Side-chain replacements in a minibinder for a MobB domain

The target is a molybdopterin-guanine dinucleotide biosynthesis protein B (MobB) domain-containing protein from a Thermoproteota archaeon.

Target sequence: MLVVSVSGPRGGGKTEVVVAIIRALISRGYRVAAAKKVLKDSIVREKPDTDAGRMEDSGAGTVAMVGRRRSRVTMALAPKTLEELLELLSAGRRVPPDAAVLEGFEHLVKDRPDVIKLVAAHGERDARAHLRGLADPVLGVCVREPVSSQLFTDSGSPVEVFTFDDLKTLAARVVEEAKRLRMLP

Starting binder: DYLVFAFFWRTPDGTIMFDAQAATNADGGRLTLEFDLVEDEADDVDDAYDRAEALADDLIDLLDAS

Co-folded model of the target and the binder:
């Protein structure tokens, strides 16, 4: 399974890069999962006097939700590893995804050789900041402002620089690299 | 904070499909909810991605209200 991570600052274009990659993958017939962390004030709590509370006590680790749509109740710990995150992504899927495209989650993937890393950034300074600590393979950086210097990974590998006018090219390079690394058929 | 999981594929006739799930991390990550039975069509991936996040946010709000 291909795993791609797009890191970078808020407003740096992570979503635009993720969407371009998803588009390229599904146009080629792949099934794609994506994950994003969203900040919210609310915390979902299990009510002690509900059926969900009894399900939790039974060891199922499940929380029931009443909704207007069909629902599947599940319980999981917050993912502390890439494996745990991917397990949540795949849970209850009849057809497993061919690829996972992560908006962020750099803390889970930064040192992994089995993840393709990308950075979306405003310019050179925050591109350099977000490249720090990323192990190869780092496919490139997509920037809003021109970069005048050559960028390198921590290991000294040159980093390709894209602009947001080049998203189709960037996404095609992700597919090519994934096939070269045998992460996609 | 919560996690959005979104899934994307194309049907044989070329239609863009997506669905969404939400998972929450309450009290040290002991609580997660997933809604994986809400599939819909989209005209493009940009729209699908935004609608998947919006759906996940609505699902979390319903849980918080109950």
């Amino acid at each position: 399974m291909l795993v791609v991570s797009v890191s970078g600052p808020r407003g740096g274009g992570k979503t635009e890069v993720v969407v371009a990659i998803i588009r390229a993958l599904i146009s080629r017939g792949y099934r794609v999962a994506a994950a994003k962390k969203v900040l919210k004030d609310s915390i979902v709590r299990e009510k002690p006097d509900t059926d969900a509370g009894r399900m939790e006590d039974s060891g199922a680790g499940t929380v029931a939700m009443v909704g207007r749509r069909r629902s599947r109740v599940t319980m999981a710990l917050a993912p502390k590893t890439l494996e745990e995150l991917l397990e949540l992504l795949s849970a209850g899927r009849r057809v497993p995804p061919d690829a996972a495209v992560l908006e962020g989650f750099e803390h889970l993937v930064k040192d992994r050789p089995d993840v393709i890393k990308l950075v979306a950034a405003h310019g050179e300074r925050d591109a350099r900041a977000h490249l720090r600590g990323l192990a190869d393979p780092v496919l490139g950086v997509c920037v809003r402002e021109p970069v005048s210097s050559q960028l390198f990974t921590d290991s000294g590998s040159p980093v390709e620089v894209f602009t947001f006018d080049d998203l189709k090219t960037l996404a095609a390079r992700v597919v090519e690299e994934a096939k070269r690394l045998r992460m996609l058929p | 904070d919560y996690l959005v999981f979104a899934f994307f594929w194309r049907t044989p006739d070329g239609t863009i499909m997506f669905d969404a799930q939400a998972a929450t991390n309450a009290d040290g990550g002991r609580l997660t909810l997933e809604f994986d039975l809400v599939e819909d069509e989209a005209d493009d991936v940009d729209d699908a991605y935004d609608r998947a996040e919006a759906l996940a946010d609505d699902l979390i709000d319903l849980l918080d209200a109950s």

All structures and effects on binding described here come from computer prediction, with no laboratory measurement behind them.

1. The replacement I16R, in the binder's second strand, is predicted to be strongly deleterious. I16 rests against I26 on a target helix, whereas the arginine variant cannot be placed on the target with confidence. A charged side chain probably suits this hydrophobic contact poorly. The starting binder remains the working design.

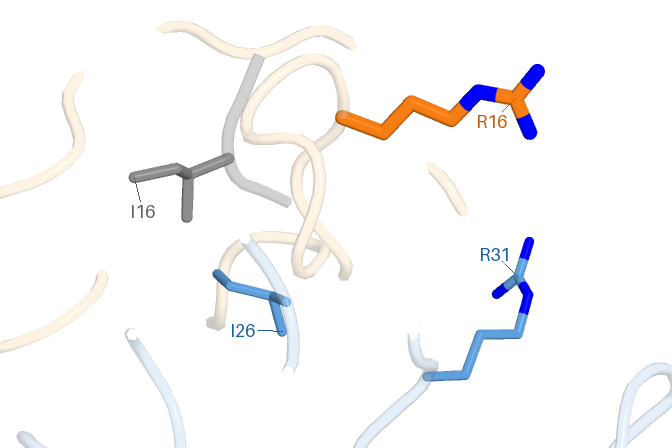
I16R laid onto the earlier pose near target I26 and R31, with the old side chain gray, the new one orange and target residues blue. Throughout, dashed lines are the polar contacts of just the one model drawn; some don't hold up in repeat predictions, and the text doesn't count them.

2. L33Y, in the third strand, is predicted to be neutral and is not kept. The leucine only grazes target V73 and T74, and the tyrosine is similarly loose beside target S71, R72 and L88. The larger ring appears to be accommodated without finding a snug fit.

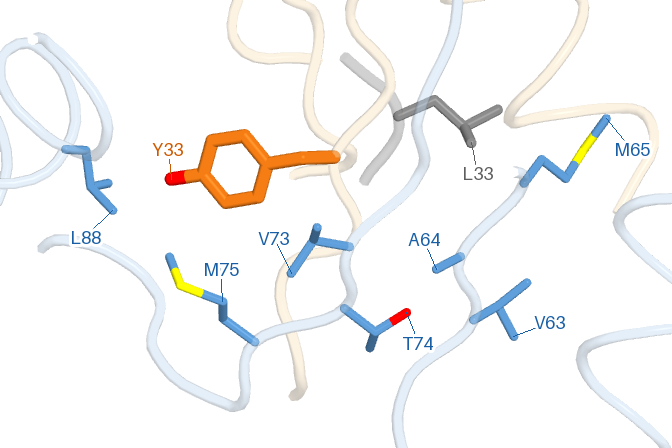
L33Y with target V73, T74, M75 and L88.

3. Together, Y2H and T24W are predicted to be deleterious, and both are dropped. In the first strand, histidine preserves the tyrosine's backbone hydrogen bond and packing with target V38 but loses contact with target K40. Binder D57 also loses its salt bridge to that lysine. Position 24, in the second strand, has no consistent target contact either way. Reduced contact with K40 may matter, though neither replacement is tested alone.

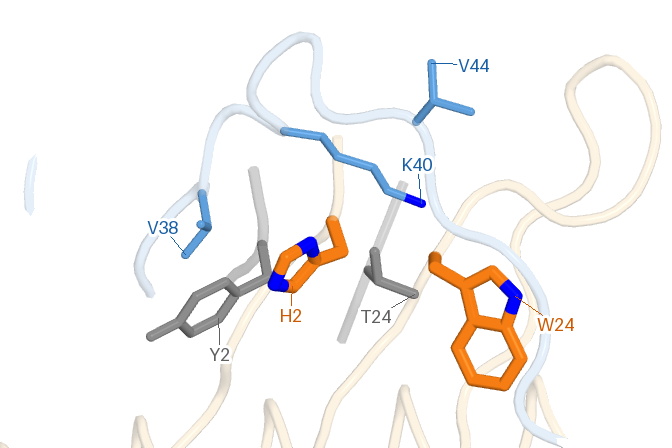
Y2H and T24W, with target V38, K40 and V44.

4. The prediction for Q21K with D27S, both in the second strand, is neutral. Q21 lies at the fringe of target A91 and R93. In a shifted pose, the longer lysine hydrogen bonds to the backbone of target L88, L89 and A91, while position 27 still has no lasting contact. Losses elsewhere, including binder Y2's packing with target V38, may offset the new bonds. The working design is unchanged.

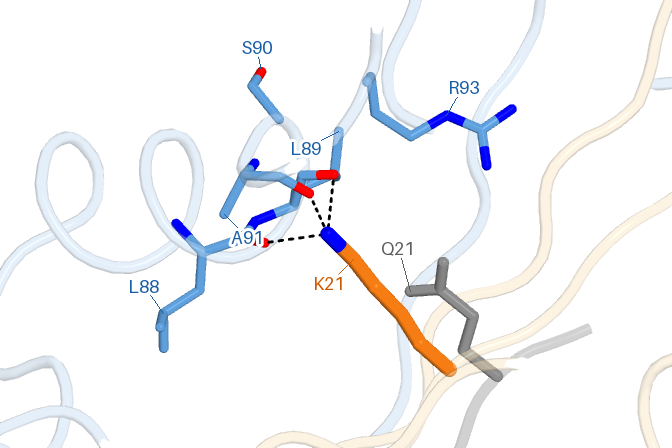
Q21K with target L88, L89, A91 and R93.

5. V4W and F7D, both in the first strand, are predicted to be deleterious as a pair and are discarded. The tryptophan retains the backbone bond to target K36 and adds packing against it. The aspartate forms salt bridges with target R31 and R93 but gives up F7's hydrophobic contacts with target A33 and L89. Salt bridges may be poor compensation for that packing, although the tryptophan could also be responsible.

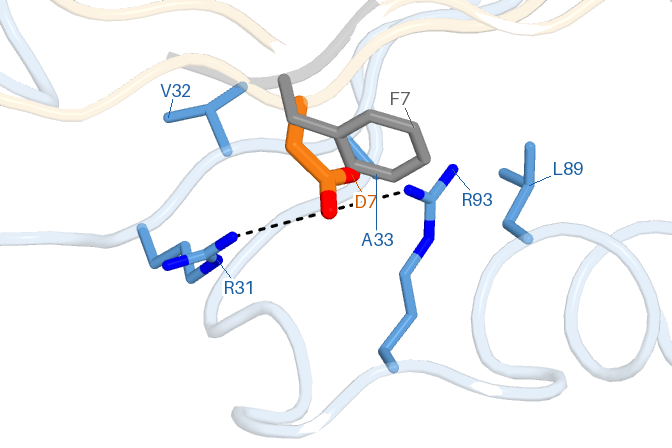
F7D with target R31, A33, L89 and R93.

6. For A6P, the predicted effect is strongly deleterious, and the alanine stays. A6 sits in the middle of the first strand, hydrogen bonded backbone to backbone with target A34. The proline variant has no reliable bound pose. Proline lacks an amide hydrogen and restricts the backbone, so it probably disrupts the pairing of binder and target strands.

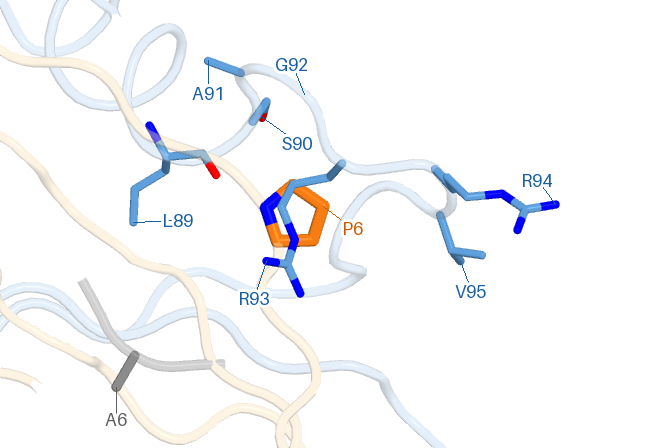
A6P laid onto the earlier pose, with target residues L89 through V95.

7. E53Q and L63R, on the binder's helix, are together predicted to be neutral and are not adopted. Glutamine gives up E53's salt bridge to target K36 and only brushes K36 and V38. Arginine exchanges L63's packing on target V44 for a position near the similarly charged target R72. Both changes look unfavorable, so these original contacts may contribute little.

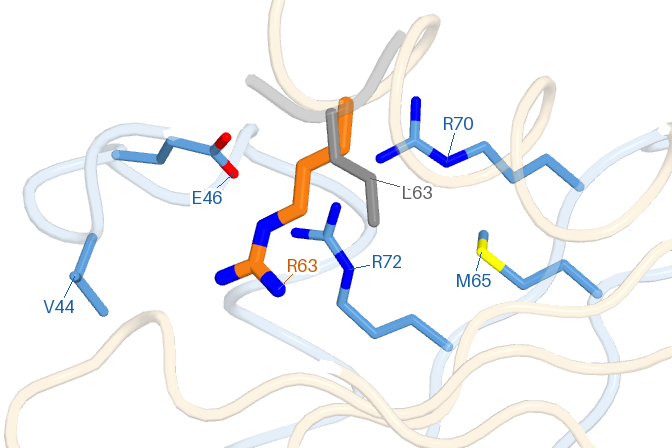
L63R with target V44, E46, R70 and R72.

8. Combining E34Q in the third strand with L55Q in the helix gives a neutral prediction. E34's salt bridge to target R72 gives way to a hydrogen bond from glutamine to the backbone of target S71. Neither residue at position 55 engages the target consistently. This salt bridge seems dispensable, but the working design keeps its original residues.

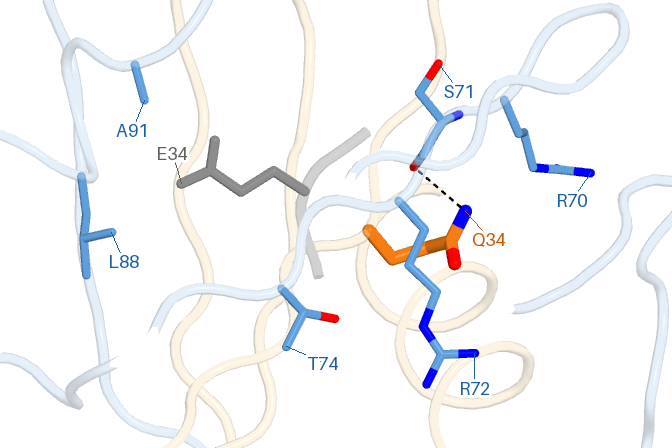
E34Q with target R70, S71 and R72.

9. Y2W is predicted to be deleterious and is set aside. Like tyrosine, tryptophan hydrogen bonds to the backbone of target V38 and packs against target V38 and K40. Neighboring binder D1 loses a hydrogen bond to the K40 backbone, but that also happens in neutral steps 2, 4 and 8. The contacts do not explain this result.

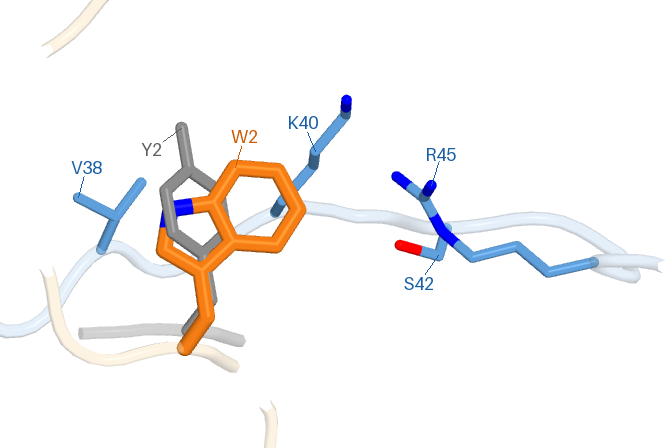
Y2W with target V38, K40, S42 and R45.

10. L31V, in the third strand, is predicted to be beneficial and enters the working design. The leucine makes only glancing contact with target E46 and M75. With valine the pose shifts, and residue 31 bonds backbone to backbone with target M75 while nestling against L77, A78 and L88. Binder F35 also gains contact with target G92, and binder S66 a hydrogen bond to target R72. Valine is shorter and favors strand geometry, which plausibly lets this edge of the binder pair with the target.

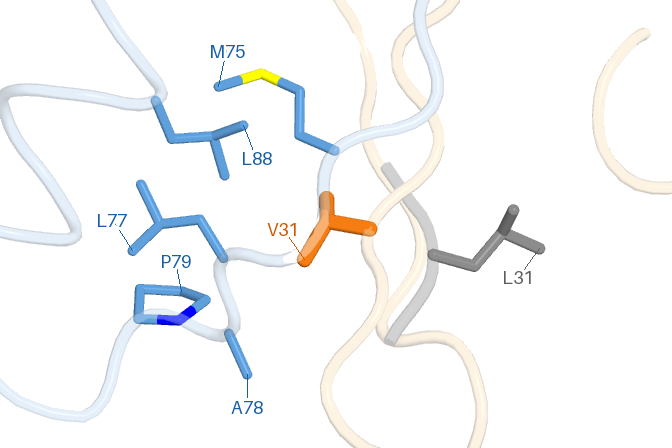
L31V, with the old binder laid onto the new pose, beside target M75, L77, A78 and L88.

11. The first-strand replacement F8L is predicted to be neutral, so phenylalanine is retained. The backbone bond to target V32 survives, while side-chain packing moves from target I22 to I26, which binder I16 stops touching. Either hydrophobic side chain seems able to cover this face of the target helix.

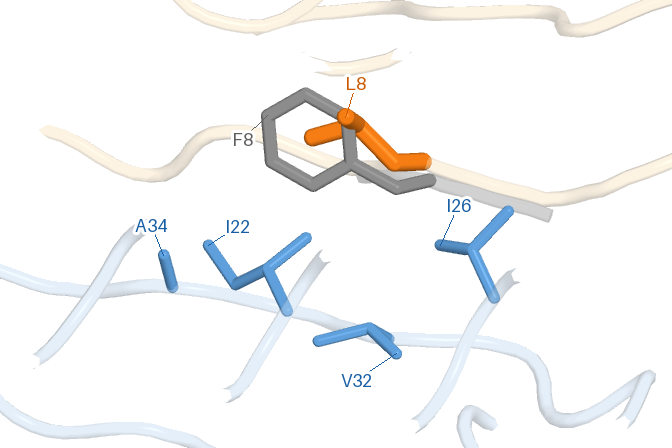
F8L with target I22, I26, V32 and A34.

12. A neutral effect is predicted for D57N, on the helix, and it is not carried forward. D57 forms a salt bridge with target K40 in the starting binder, but has no persistent target contact in the working design. Nor does asparagine, so removing the charge probably costs little.

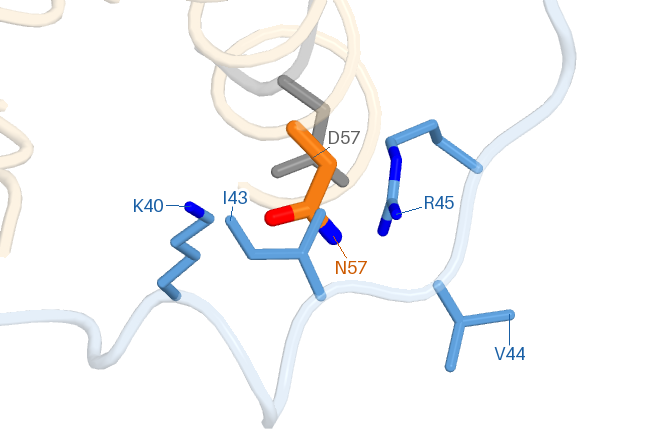
D57N with target K40, I43, V44 and R45.

13. F5Q, in the first strand, is predicted to be strongly deleterious and is rejected. The phenylalanine lies against a hydrophobic patch formed by target A35, L85, L88 and L89, of which glutamine reaches only L89. Binder L3 picks up contact with target L85 but loses target K37. The likely problem is a polar amide that covers less of the patch and is costly to shield from water.

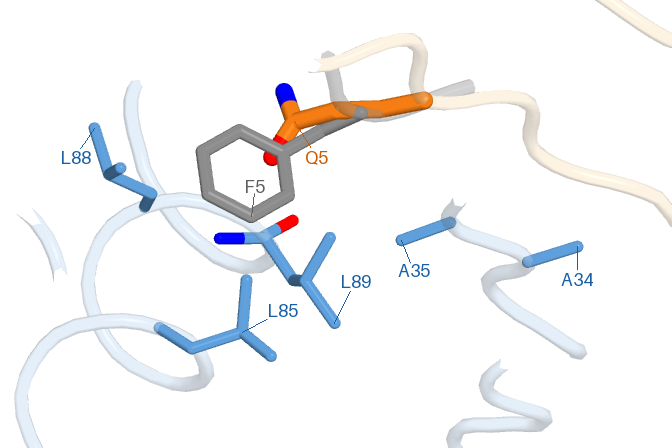
F5Q with target A35, L85, L88 and L89.

14. The first-strand pair L3I and F5M is predicted to be neutral, leaving the working design as it is. Methionine maintains contact with target L88 and L89 but not A35 or L85. Isoleucine holds on to target P79 and F105 and exchanges K37 for L85. Compared with step 13, this suggests that hydrophobic character matters more at position 5 than an aromatic ring, though the isoleucine may be compensating.

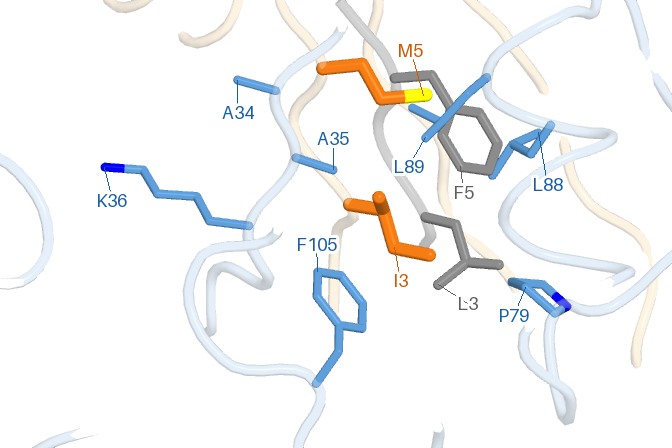
L3I and F5M with target A35, P79, L88, L89 and F105.

15. D36N in the third strand and Y49W in the helix are jointly predicted to be deleterious, and neither is kept. Asparagine loses D36's salt bridge to target R70 and lies against target R69. Tryptophan leaves Y49's site on target T15, V19 and I22 for target A34, A35 and K36, adding a hydrogen bond to target E103. The pose shifts, and binder V31 loses its backbone bond to target M75 and its contact with L88. Undoing those gains from step 10 may explain the result, but either replacement could be the cause.

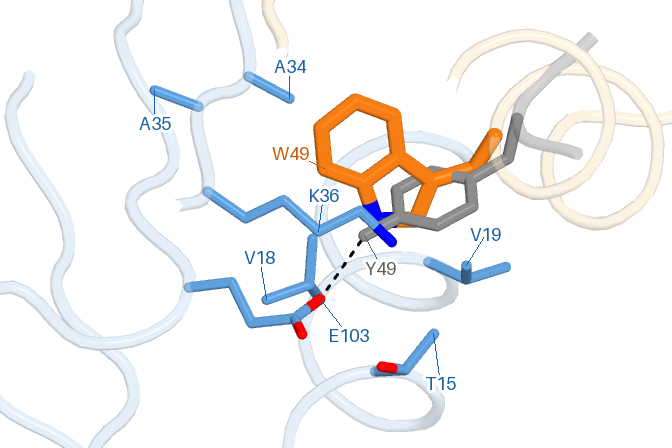
Y49W with target T15, V19, A34, K36 and E103.

16. With F8H, the prediction is strongly deleterious, and F8 stays. The phenylalanine contacts target I22 and pairs with the backbone of target V32, but no dependable pose emerges for histidine. Since leucine is tolerated in step 11, this first-strand site probably needs a nonpolar side chain, and a polar ring is a poor substitute.

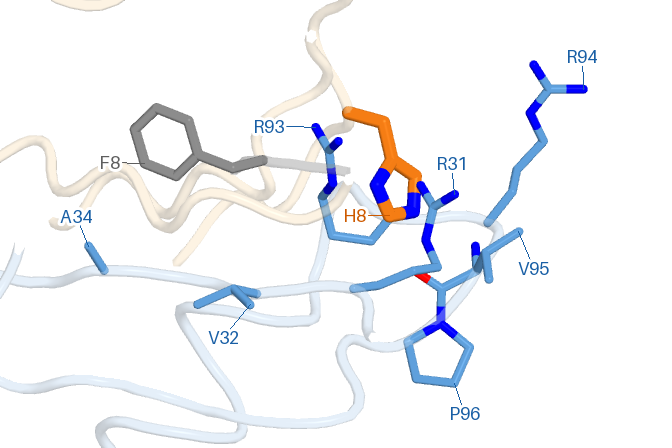
F8H laid onto the earlier pose, with target R31, V32, A34 and R93.

17. A6L in the first strand and D64E in the helix are together predicted to be beneficial, and both join the working design. Leucine preserves the backbone bond to target A34, and position 64 remains at the fringe of target K40. The gains appear elsewhere: binder V4 meets target K36, Q21 hydrogen bonds to the backbone of target A91, and binder L33 packs against A91. Binder V45 loses target I22. The binder may be settling slightly differently, but neither replacement can be credited alone.

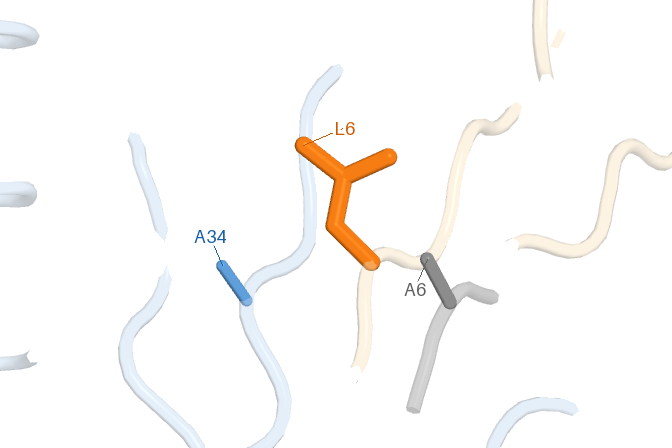
A6L with target A34.

The best design overall carries A6L, L31V and D64E. It is predicted to bind better than the starting binder, with a confidently modelled interface.

Final binder: DYLVFLFFWRTPDGTIMFDAQAATNADGGRVTLEFDLVEDEADDVDDAYDRAEALADDLIDLLEAS

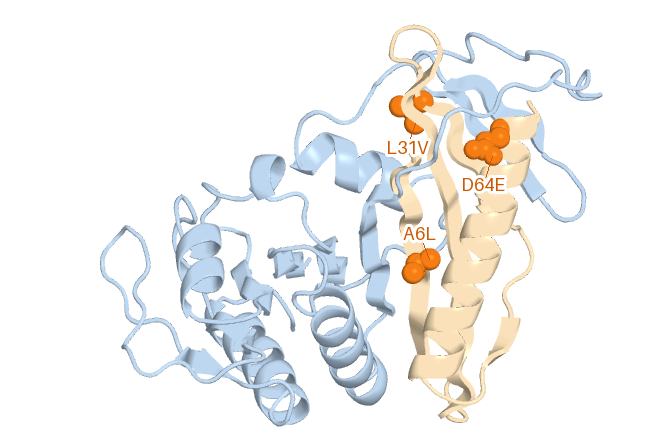
The final complex, with the target pale blue, the binder pale orange and side chains that differ from the start as orange spheres.

Against this target, the predictions favor a binder that pairs with two strands. Binder positions 2, 4, 6 and 8 bond to the backbone of target V38, K36, A34 and V32. Positions 31, 33, 35 and 37 do the same with target M75, V73, S71 and R69. Valine is preferred to leucine at position 31, and position 6 accepts alanine or leucine but not proline.

The favored side chains around these strands are largely hydrophobic. Position 5 covers the target's L85, L88 and L89 patch with phenylalanine, or tolerates methionine alongside I3. Position 8 takes phenylalanine or leucine near target I22 and I26, and I16 also covers I26. Tyrosine fares best of the residues tried at position 2. F7, D36 and Y49 are worth retaining, though the evidence comes only from paired replacements.

The predictions argue most strongly against breaking the first strand's pairing or putting polar or charged residues at positions 5, 8 and 16. Salt bridges appear less decisive: those from binder E34 and E53 can be lost with little predicted effect, and new ones at position 7 do not bring a better design.